Target, a DUF7221 domain-containing protein from Burkholderiales (possibly a single domain of it): MDKPGMPVRQVNAVLDDEMVMRVGVPHKGGKLAFHAFEQGYPVMVSANAFWDLKSQEFKFPEYTDLTELDFALDSAGYTAMKLWQSKGKQAGMAGIFPWTYAQYLEMANLSGCSWYSQPDLCCEPEISASQSEIDYRINATATLLEGCLRIVYDWQNELAKTSSPSVVASLVRPPVPVLQGWSASDYMRSLDLLMQVWQRWEPWLAAPALIGVGSVCRRSLNHPTHGLHAILAALEGQLPSGSKVHMFGVKGACLSELKMLDWVGSCDSMAYDFGARVKAHRTGVSNTLAHRSKEMTRWMSAAAQRLKPAAGDQYRLGLFA

Starting design, a 63-residue minibinder: MIEYSEYDILYNIKDNDNYSKKKRIKKLRILLFALFIRSRNGDDDDDDDISEFAEEELEDLLE

Structure prediction before any mutation:
Amino acid sequence: MDKPGMPVRQVNAVLDDEMVMRVGVPHKGGKLAFHAFEQGYPVMVSANAFWDLKSQEFKFPEYTDLTELDFALDSAGYTAMKLWQSKGKQAGMAGIFPWTYAQYLEMANLSGCSWYSQPDLCCEPEISASQSEIDYRINATATLLEGCLRIVYDWQNELAKTSSPSVVASLVRPPVPVLQGWSASDYMRSLDLLMQVWQRWEPWLAAPALIGVGSVCRRSLNHPTHGLHAILAALEGQLPSGSKVHMFGVKGACLSELKMLDWVGSCDSMAYDFGARVKAHRTGVSNTLAHRSKEMTRWMSAAAQRLKPAAGDQYRLGLFA
Amino acid sequence: MIEYSEYDILYNIKDNDNYSKKKRIKKLRILLFALFIRSRNGDDDDDDDISEFAEEELEDLLE
Repeated sequence: MDKPGMPVRQVNAVLDDEMVMRVGVPHKGGKLAFHAFEQGYPVMVSANAFWDLKSQEFKFPEYTDLTELDFALDSAGYTAMKLWQSKGKQAGMAGIFPWTYAQYLEMANLSGCSWYSQPDLCCEPEISASQSEIDYRINATATLLEGCLRIVYDWQNELAKTSSPSVVASLVRPPVPVLQGWSASDYMRSLDLLMQVWQRWEPWLAAPALIGVGSVCRRSLNHPTHGLHAILAALEGQLPSGSKVHMFGVKGACLSELKMLDWVGSCDSMAYDFGARVKAHRTGVSNTLAHRSKEMTRWMSAAAQRLKPAAGDQYRLGLFA
Repeated sequence: MIEYSEYDILYNIKDNDNYSKKKRIKKLRILLFALFIRSRNGDDDDDDDISEFAEEELEDLLE
């Protein structure tokens, strides 16, 4: 056994060579998670799936299909903001989340996720009345990142009294910082603030391997200041060397474009499950687990086709697909 | 009693021929972090031997 000690150059994720498409699963270890397991899909799960309102604690089942999966954890920022708007101030982080820093970080590390996102405050127009609110949320998101990093550092320092650096690094990892905003210039300001926070923790931290891009799923593609294209154009070439992004909540239509960007490392979507509900309603059938599972497989097969590299020296003949 | 459950978990991780290296690492991480949280809460009398054994196994796998 190696000597105890603090690790340095900590990274927040280990990335695959190719872009990863994660299917969103609305229930912790539910029957959809089992279908994803059978198909070999990587998944995305939201933290609110584990929150028990009665006990005011996270409950992570001891024997869940999630421990068998490659999954990433989303901080549930949008869901928390919706709750805050309807019910007012919450007991946890920033008065918006129901849970504290420690509660979230404990759950994230006990879950066995591949990576987890920082708590972030969403900036969609449906929940943001003004640029002043957006500016506040961008700043508060940077403060939430710092709060997480302080606890991760403290826990690693405690572990380092008795554990080697490689074990310490394996047990507790820093979060994925998440860019927030609405306009492309908002996202650039968010990147600047989050990297200023992150850089204060060097050399304990390396540059982040993965950076999340929040508030993507409800935007137009082509708006010149807040369309997806405008945000991608603004970010291109601006990330720290070696960093890639995770795009939260993508539409299938954008995958052909995203695959062309070597700095996009992963995406997630629950679009299959929304589509399953709509199709069941439209056709007058029950939205059963079997129907939802079939739609998951259909959507992921279509996504895989959109994400294949262009055939190098051969036309891949999408005409036959 | 609790001691038996945790040893059962550890031995299943080691002895389950169907587990890949990545899966063994993941399960050892979960076990060791859970023991860390219990130790911070002051419940650590029975944990030292299993923590050391699990940590050695994890370190070997991380090589």

The site was largely helical, spanning target residues Leu66 to Phe71, Leu105 to Cys113 and Trp155 to Arg173, plus the N-terminus. Binder helix 2 laid Phe33 and Phe36 against a mostly hydrophobic patch around target Trp155, with basic residues on either side, while helix 3 lay near target Met1 and Ser163 to Val167. All structures and binding effects described here were computed, not measured. Each round made replacements in the template, the best design up to that point, and was judged against it.

Round 1 combined Ile37Met with Glu57Ile, and predicted affinity increased. In helix 2, Met37 kept isoleucine's packing on target Glu106 and also reached Trp155, plausibly because its side chain is longer and more flexible. Position 57 made no lasting contact in either form. Their separate effects were unknown, and both entered the template.

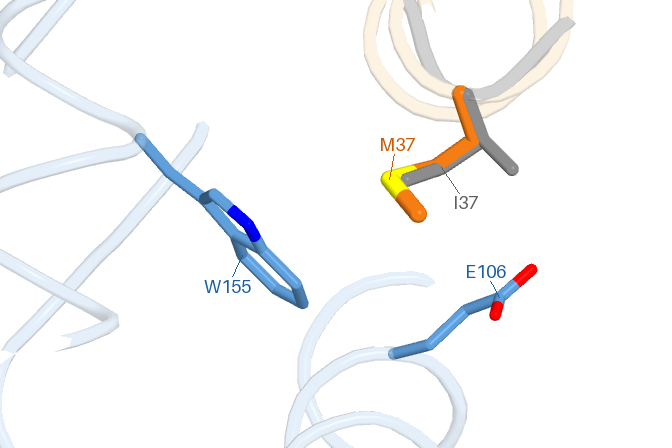
Ile37Met beside target Glu106 and Trp155, with the old side chain in gray, the new one in orange and target residues in blue. The close-ups each come from a single predicted structure, whose polar contacts are dashed; the discussion ignores those that don't recur across predictions.

Round 2 introduced Ile30Leu and Leu58Val. Predicted affinity decreased sharply, and the binder could no longer be placed reliably. Ile30 had rested on target Gly112, and Leu58 on target Val167. Both replacements preserved hydrophobicity, suggesting that shape or reach mattered at one or both positions.

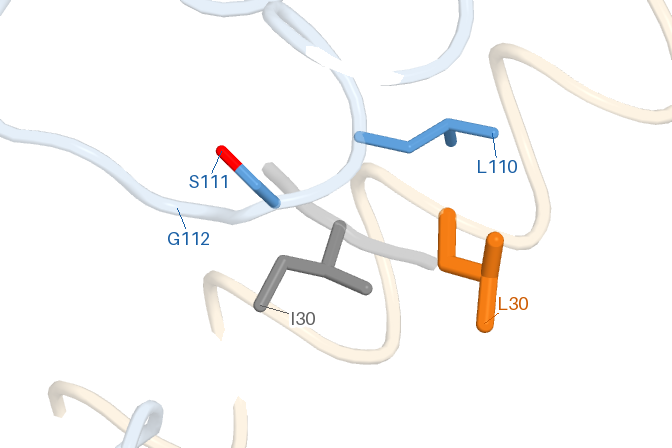
Ile30Leu near target Leu110, Ser111 and Gly112.

In round 3, Arg40Val and Leu62Tyr produced a large decrease in predicted affinity. The short valine gave up arginine's salt bridge to target Glu158 and its packing on Trp155 and Glu158. Tyr62 lay against target Ser170 instead of Ser166. Binder Lys26 gained a hydrogen bond to the target's Gly112 backbone, but Leu58 left Val167, so the bulky ring may have disturbed how helix 3 sat.

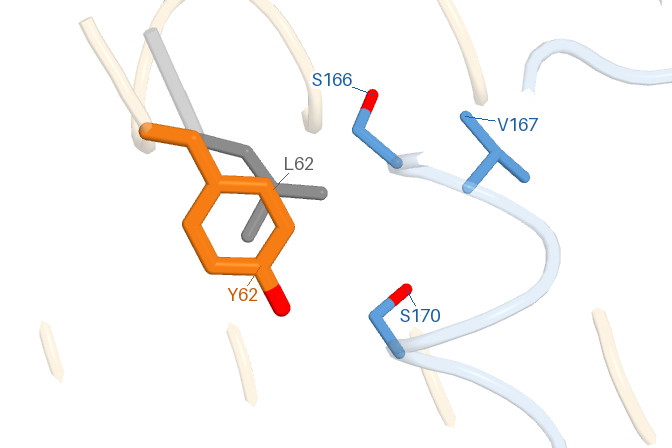
Leu62Tyr with target Ser166, Val167 and Ser170.

With Arg29His and Leu58Trp in round 4, predicted affinity decreased steeply and no dependable binding mode emerged. Arg29 had packed on target Ser170 and Leu171, despite the like charge of nearby Arg173. Histidine may have lacked the reach, or tryptophan may have been too large for the space by target Val167.

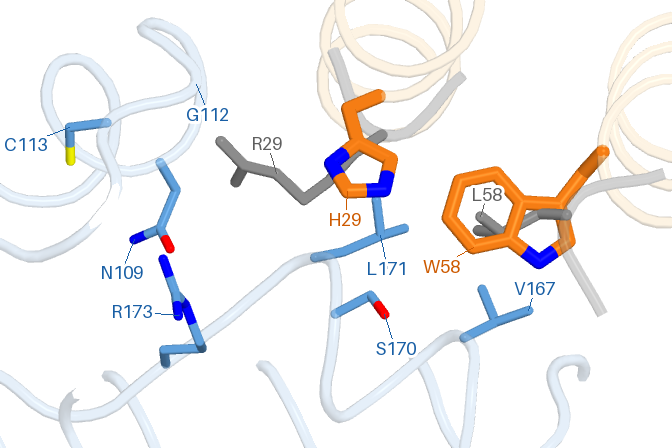
Arg29His and Leu58Trp, with target residues including Val167, Ser170, Leu171 and Arg173.

Round 5 tested Arg40Lys and Glu56Lys, which left predicted affinity essentially unchanged. Lys40 retained packing on target Trp155 without the salt bridge to Glu158, and position 56 lost contact with target Met1. Neither lost interaction therefore appeared essential. The template was kept.

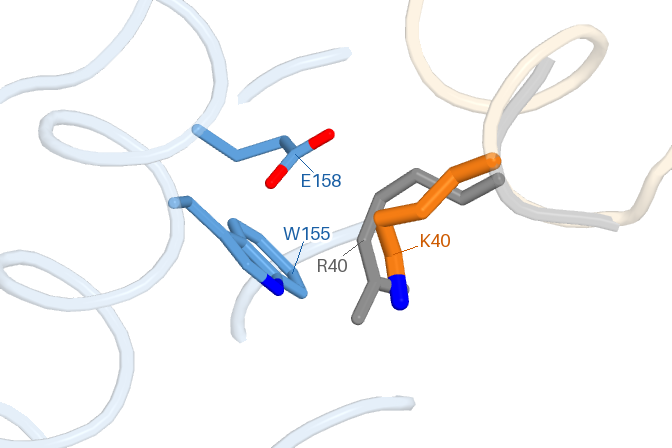
Arg40Lys next to target Trp155 and Glu158.

Arg29Trp and Glu55Leu followed in round 6, and predicted affinity decreased greatly, with the binder's position left uncertain. A rigid indole replaced the flexible arginine beside target Ser170 and Leu171, and leucine could not reproduce the hydrogen bond from Glu55 to target Ser163. Either change could have been responsible.

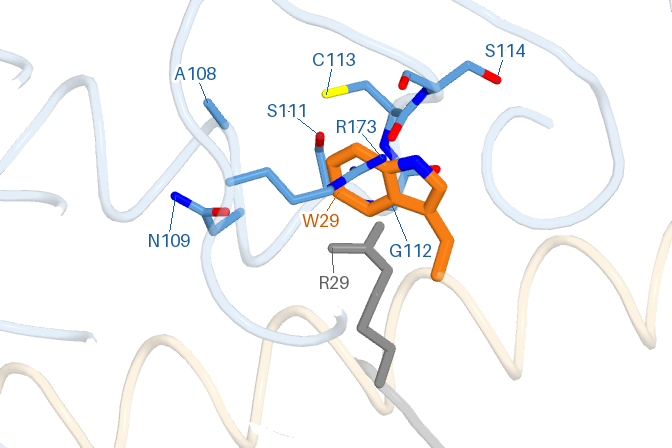
Arg29Trp overlaid on the template's pose, with target residues including Asn109, Gly112 and Arg173.

Round 7 paired Lys23Met with Leu62Ile; predicted affinity held about level, and neither was adopted. Met23 packed on target Glu68 where lysine had formed a salt bridge, and Ile62 only grazed target Ser166 and Ser170. This ion pair also seemed dispensable, and position 62 accepted another aliphatic side chain.

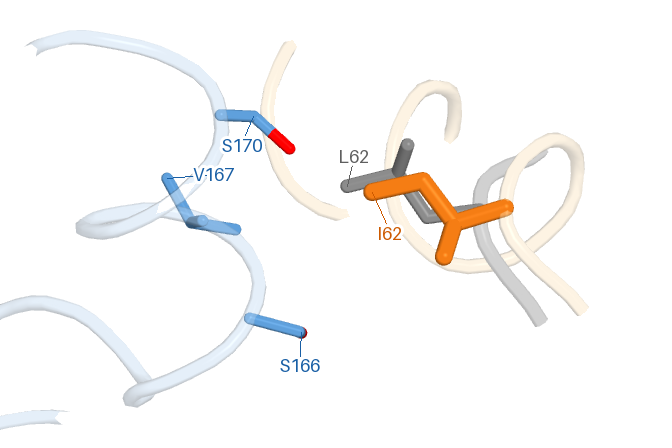
Leu62Ile alongside target Ser166, Val167 and Ser170.

After Asp48Ser and Glu55Lys in round 8, predicted affinity increased. Glu55 had hydrogen-bonded to target Ser163 and packed on Val167. Lys55 traded that packing for contact with Ser163, still hydrogen-bonded to it, and added bonds to the side chain and backbone of Thr162. A long hydrogen-bond donor plausibly suits the exposed oxygens at this end of a target helix. Position 48 stayed clear of the target, though its contribution could not be excluded. Both replacements were carried forward.

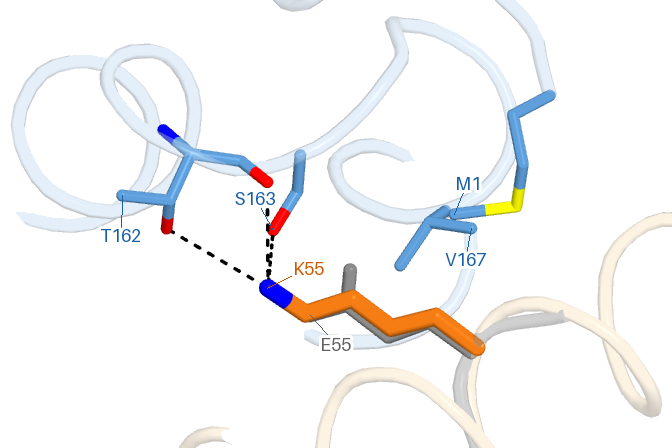
Glu55Lys among target Met1, Thr162, Ser163 and Val167.

Round 9 made Ile30Phe and Glu59Leu, giving a marked decrease in predicted affinity. Phe30 packed on target Leu110 rather than Gly112. Leu59 packed on target Asp2, removing a like-charge pairing, but lost glutamate's hydrogen bond to Ser164 and its contact with Val167. Binder Lys23 gained packing on target Glu68, while Leu58 came away from Val167. A poorer fit at position 30 or weaker anchoring of helix 3 could explain the result.

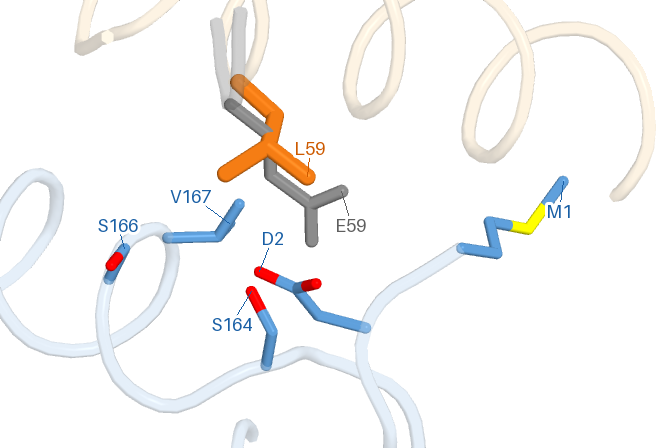
Glu59Leu near target Asp2, Ser164 and Val167.

Round 10 brought together Phe36His, Arg40Val, Lys55Leu and Leu62Phe. Predicted affinity decreased heavily, and no reliable complex was obtained. Phe36 had covered target Trp155, Glu158 and Leu159, a surface probably less suited to polar histidine. The set also removed the side chains that bonded to target Glu158, Thr162 and Ser163 and enlarged the one by Ser166, so no single cause could be assigned.

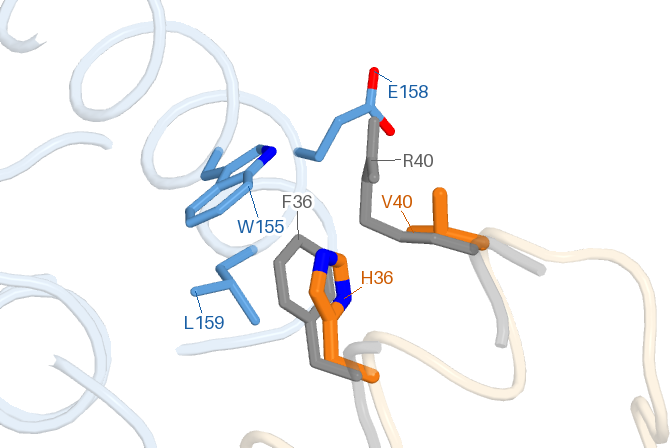
Phe36His and Arg40Val with target Trp155, Glu158 and Leu159.

For Arg29Tyr and Phe33Met in round 11, the decrease in predicted affinity was large, again without a well-defined placement. Phe33 had nestled among target Glu106, Asn109, Leu110, Trp155 and Val172, which methionine may have filled less well than a flat ring. Tyrosine also removed the arginine that hydrogen-bonded to the target's Ser170 backbone.

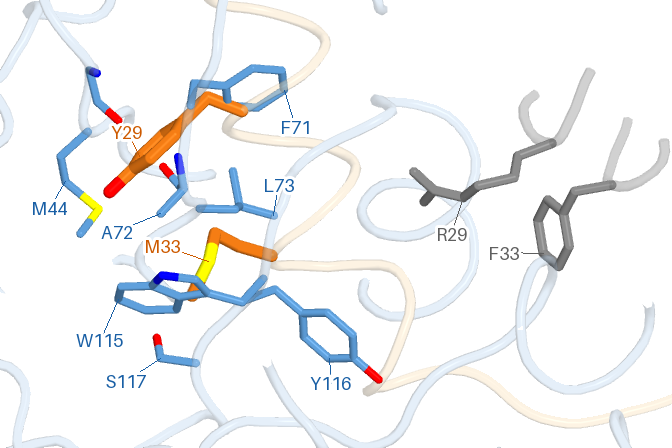
Arg29Tyr and Phe33Met overlaid on the template's pose, with target residues including Phe71, Trp115 and Tyr116.

Round 12 applied Glu3Phe, Tyr4Lys, Glu6Pro and Tyr7Arg, and predicted affinity increased. These positions, in the binder's N-terminal loop and helix 1, had no persistent target contact before or after, so the contacts did not explain the gain. All four joined the template.

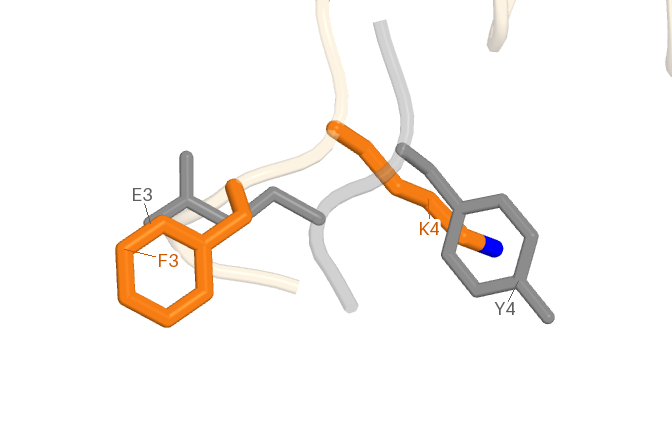
Tyr4Lys and Glu3Phe, with no target residue close enough to be drawn.

Asp15Asn, Phe36Trp, Arg38Ser and Glu56Arg, in round 13, made little difference to predicted affinity. Trp36 covered target Trp155, Glu158 and Leu159 as phenylalanine had, although binder Met37 and Arg40 lost their packing on Trp155. Arg56 reached target Met1, while positions 15 and 38 remained off the interface. Position 36 apparently had room for a larger aromatic ring. The template stood.

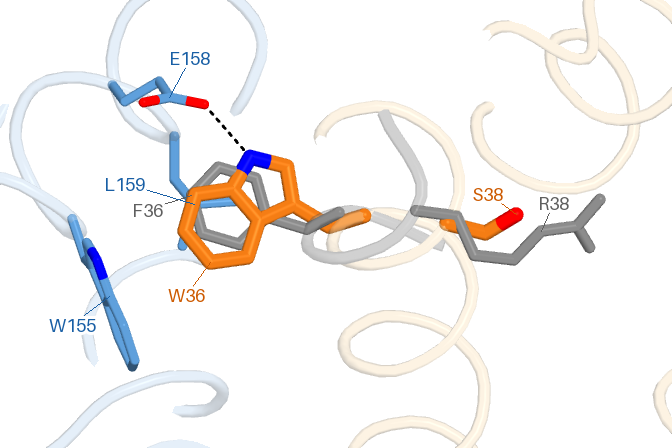
Phe36Trp and Arg38Ser, with target Trp155, Glu158 and Leu159.

In round 14, Lys23Arg, Phe33His, Phe36Leu and Leu62Tyr led to a pronounced decrease in predicted affinity. Arg23 preserved the salt bridge to target Glu68. His33 hydrogen-bonded to the backbone of target Asn109 and Leu171 but lost Glu106 and Val172, and Leu36 merely brushed Leu159 and Leu171. Tyr62 shifted from target Ser166 to Ser170, forming a hydrogen bond, and binder Met37 lost its packing altogether. The new polar contacts probably could not offset the thinner hydrophobic core, although no replacement was tested alone.

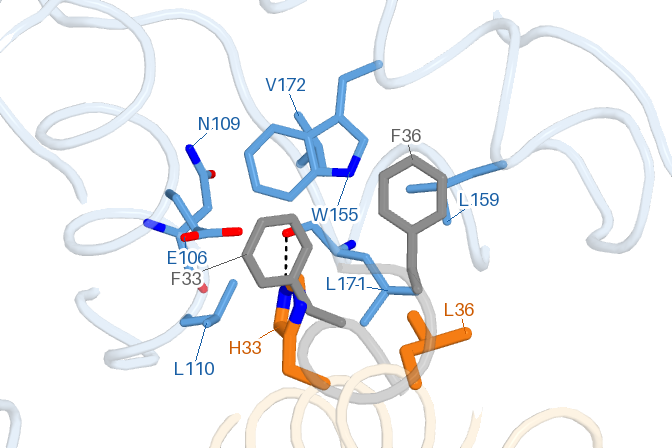
Phe33His and Phe36Leu, with target residues including Leu110, Trp155, Leu159 and Leu171.

Round 15 tried Ala34Ser and Glu56Lys, with no appreciable change in predicted affinity. Serine, like alanine, only skimmed target Leu110, and position 56 had no stable contact either way. Binder Glu59 gained packing on target Asp2. Both replaced positions seemed peripheral, and the template was retained.

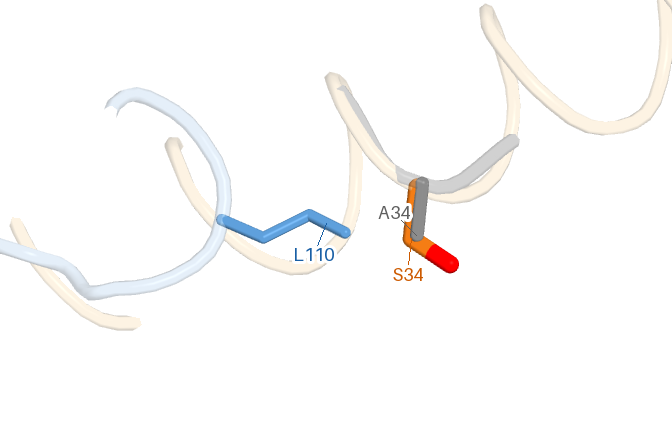
Ala34Ser beside target Leu110.

The best design was the round 12 template, carrying Glu3Phe, Tyr4Lys, Glu6Pro, Tyr7Arg, Ile37Met, Asp48Ser, Glu55Lys and Glu57Ile. Its predicted affinity was far above that of the start, and its interface was modelled with confidence.

Final sequence: MIFKSPRDILYNIKDNDNYSKKKRIKKLRILLFALFMRSRNGDDDDDSDISEFAKEILEDLLE

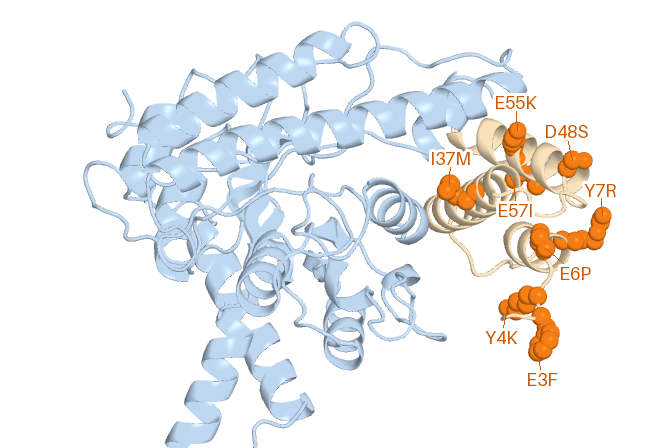
The final complex, with the target in pale blue, the binder in pale orange and side chains that differ from the start as orange spheres.

Overall, the predictions favored an aromatic center on helix 2: Phe33 against target Leu110, Trp155 and Val172, and phenylalanine or tryptophan at 36 over Trp155 and Leu159, with Met37 alongside. Around it they favored Arg29 by target Ser170, Ile30 on Gly112 and a long basic residue at 40 near Trp155. Binder Lys26, bonded to the backbone of target Thr67 and Leu69, and Leu32, on Leu171, were never varied. On helix 3, the preferred pattern was Lys55 donating hydrogen bonds to target Thr162 and Ser163, Leu58 on Val167, Glu59 bonded to Ser164, and an aliphatic residue at 62. The salt bridges to target Glu68 and Glu158 each appeared optional. The predictions disfavored rings at 29 and 62, reshaping 30 or 58, smaller or more polar residues at 33 and 36, valine at 40, and leucine at 55 or 59. Each of these was tested only alongside other replacements, so the individual penalties remained inferences.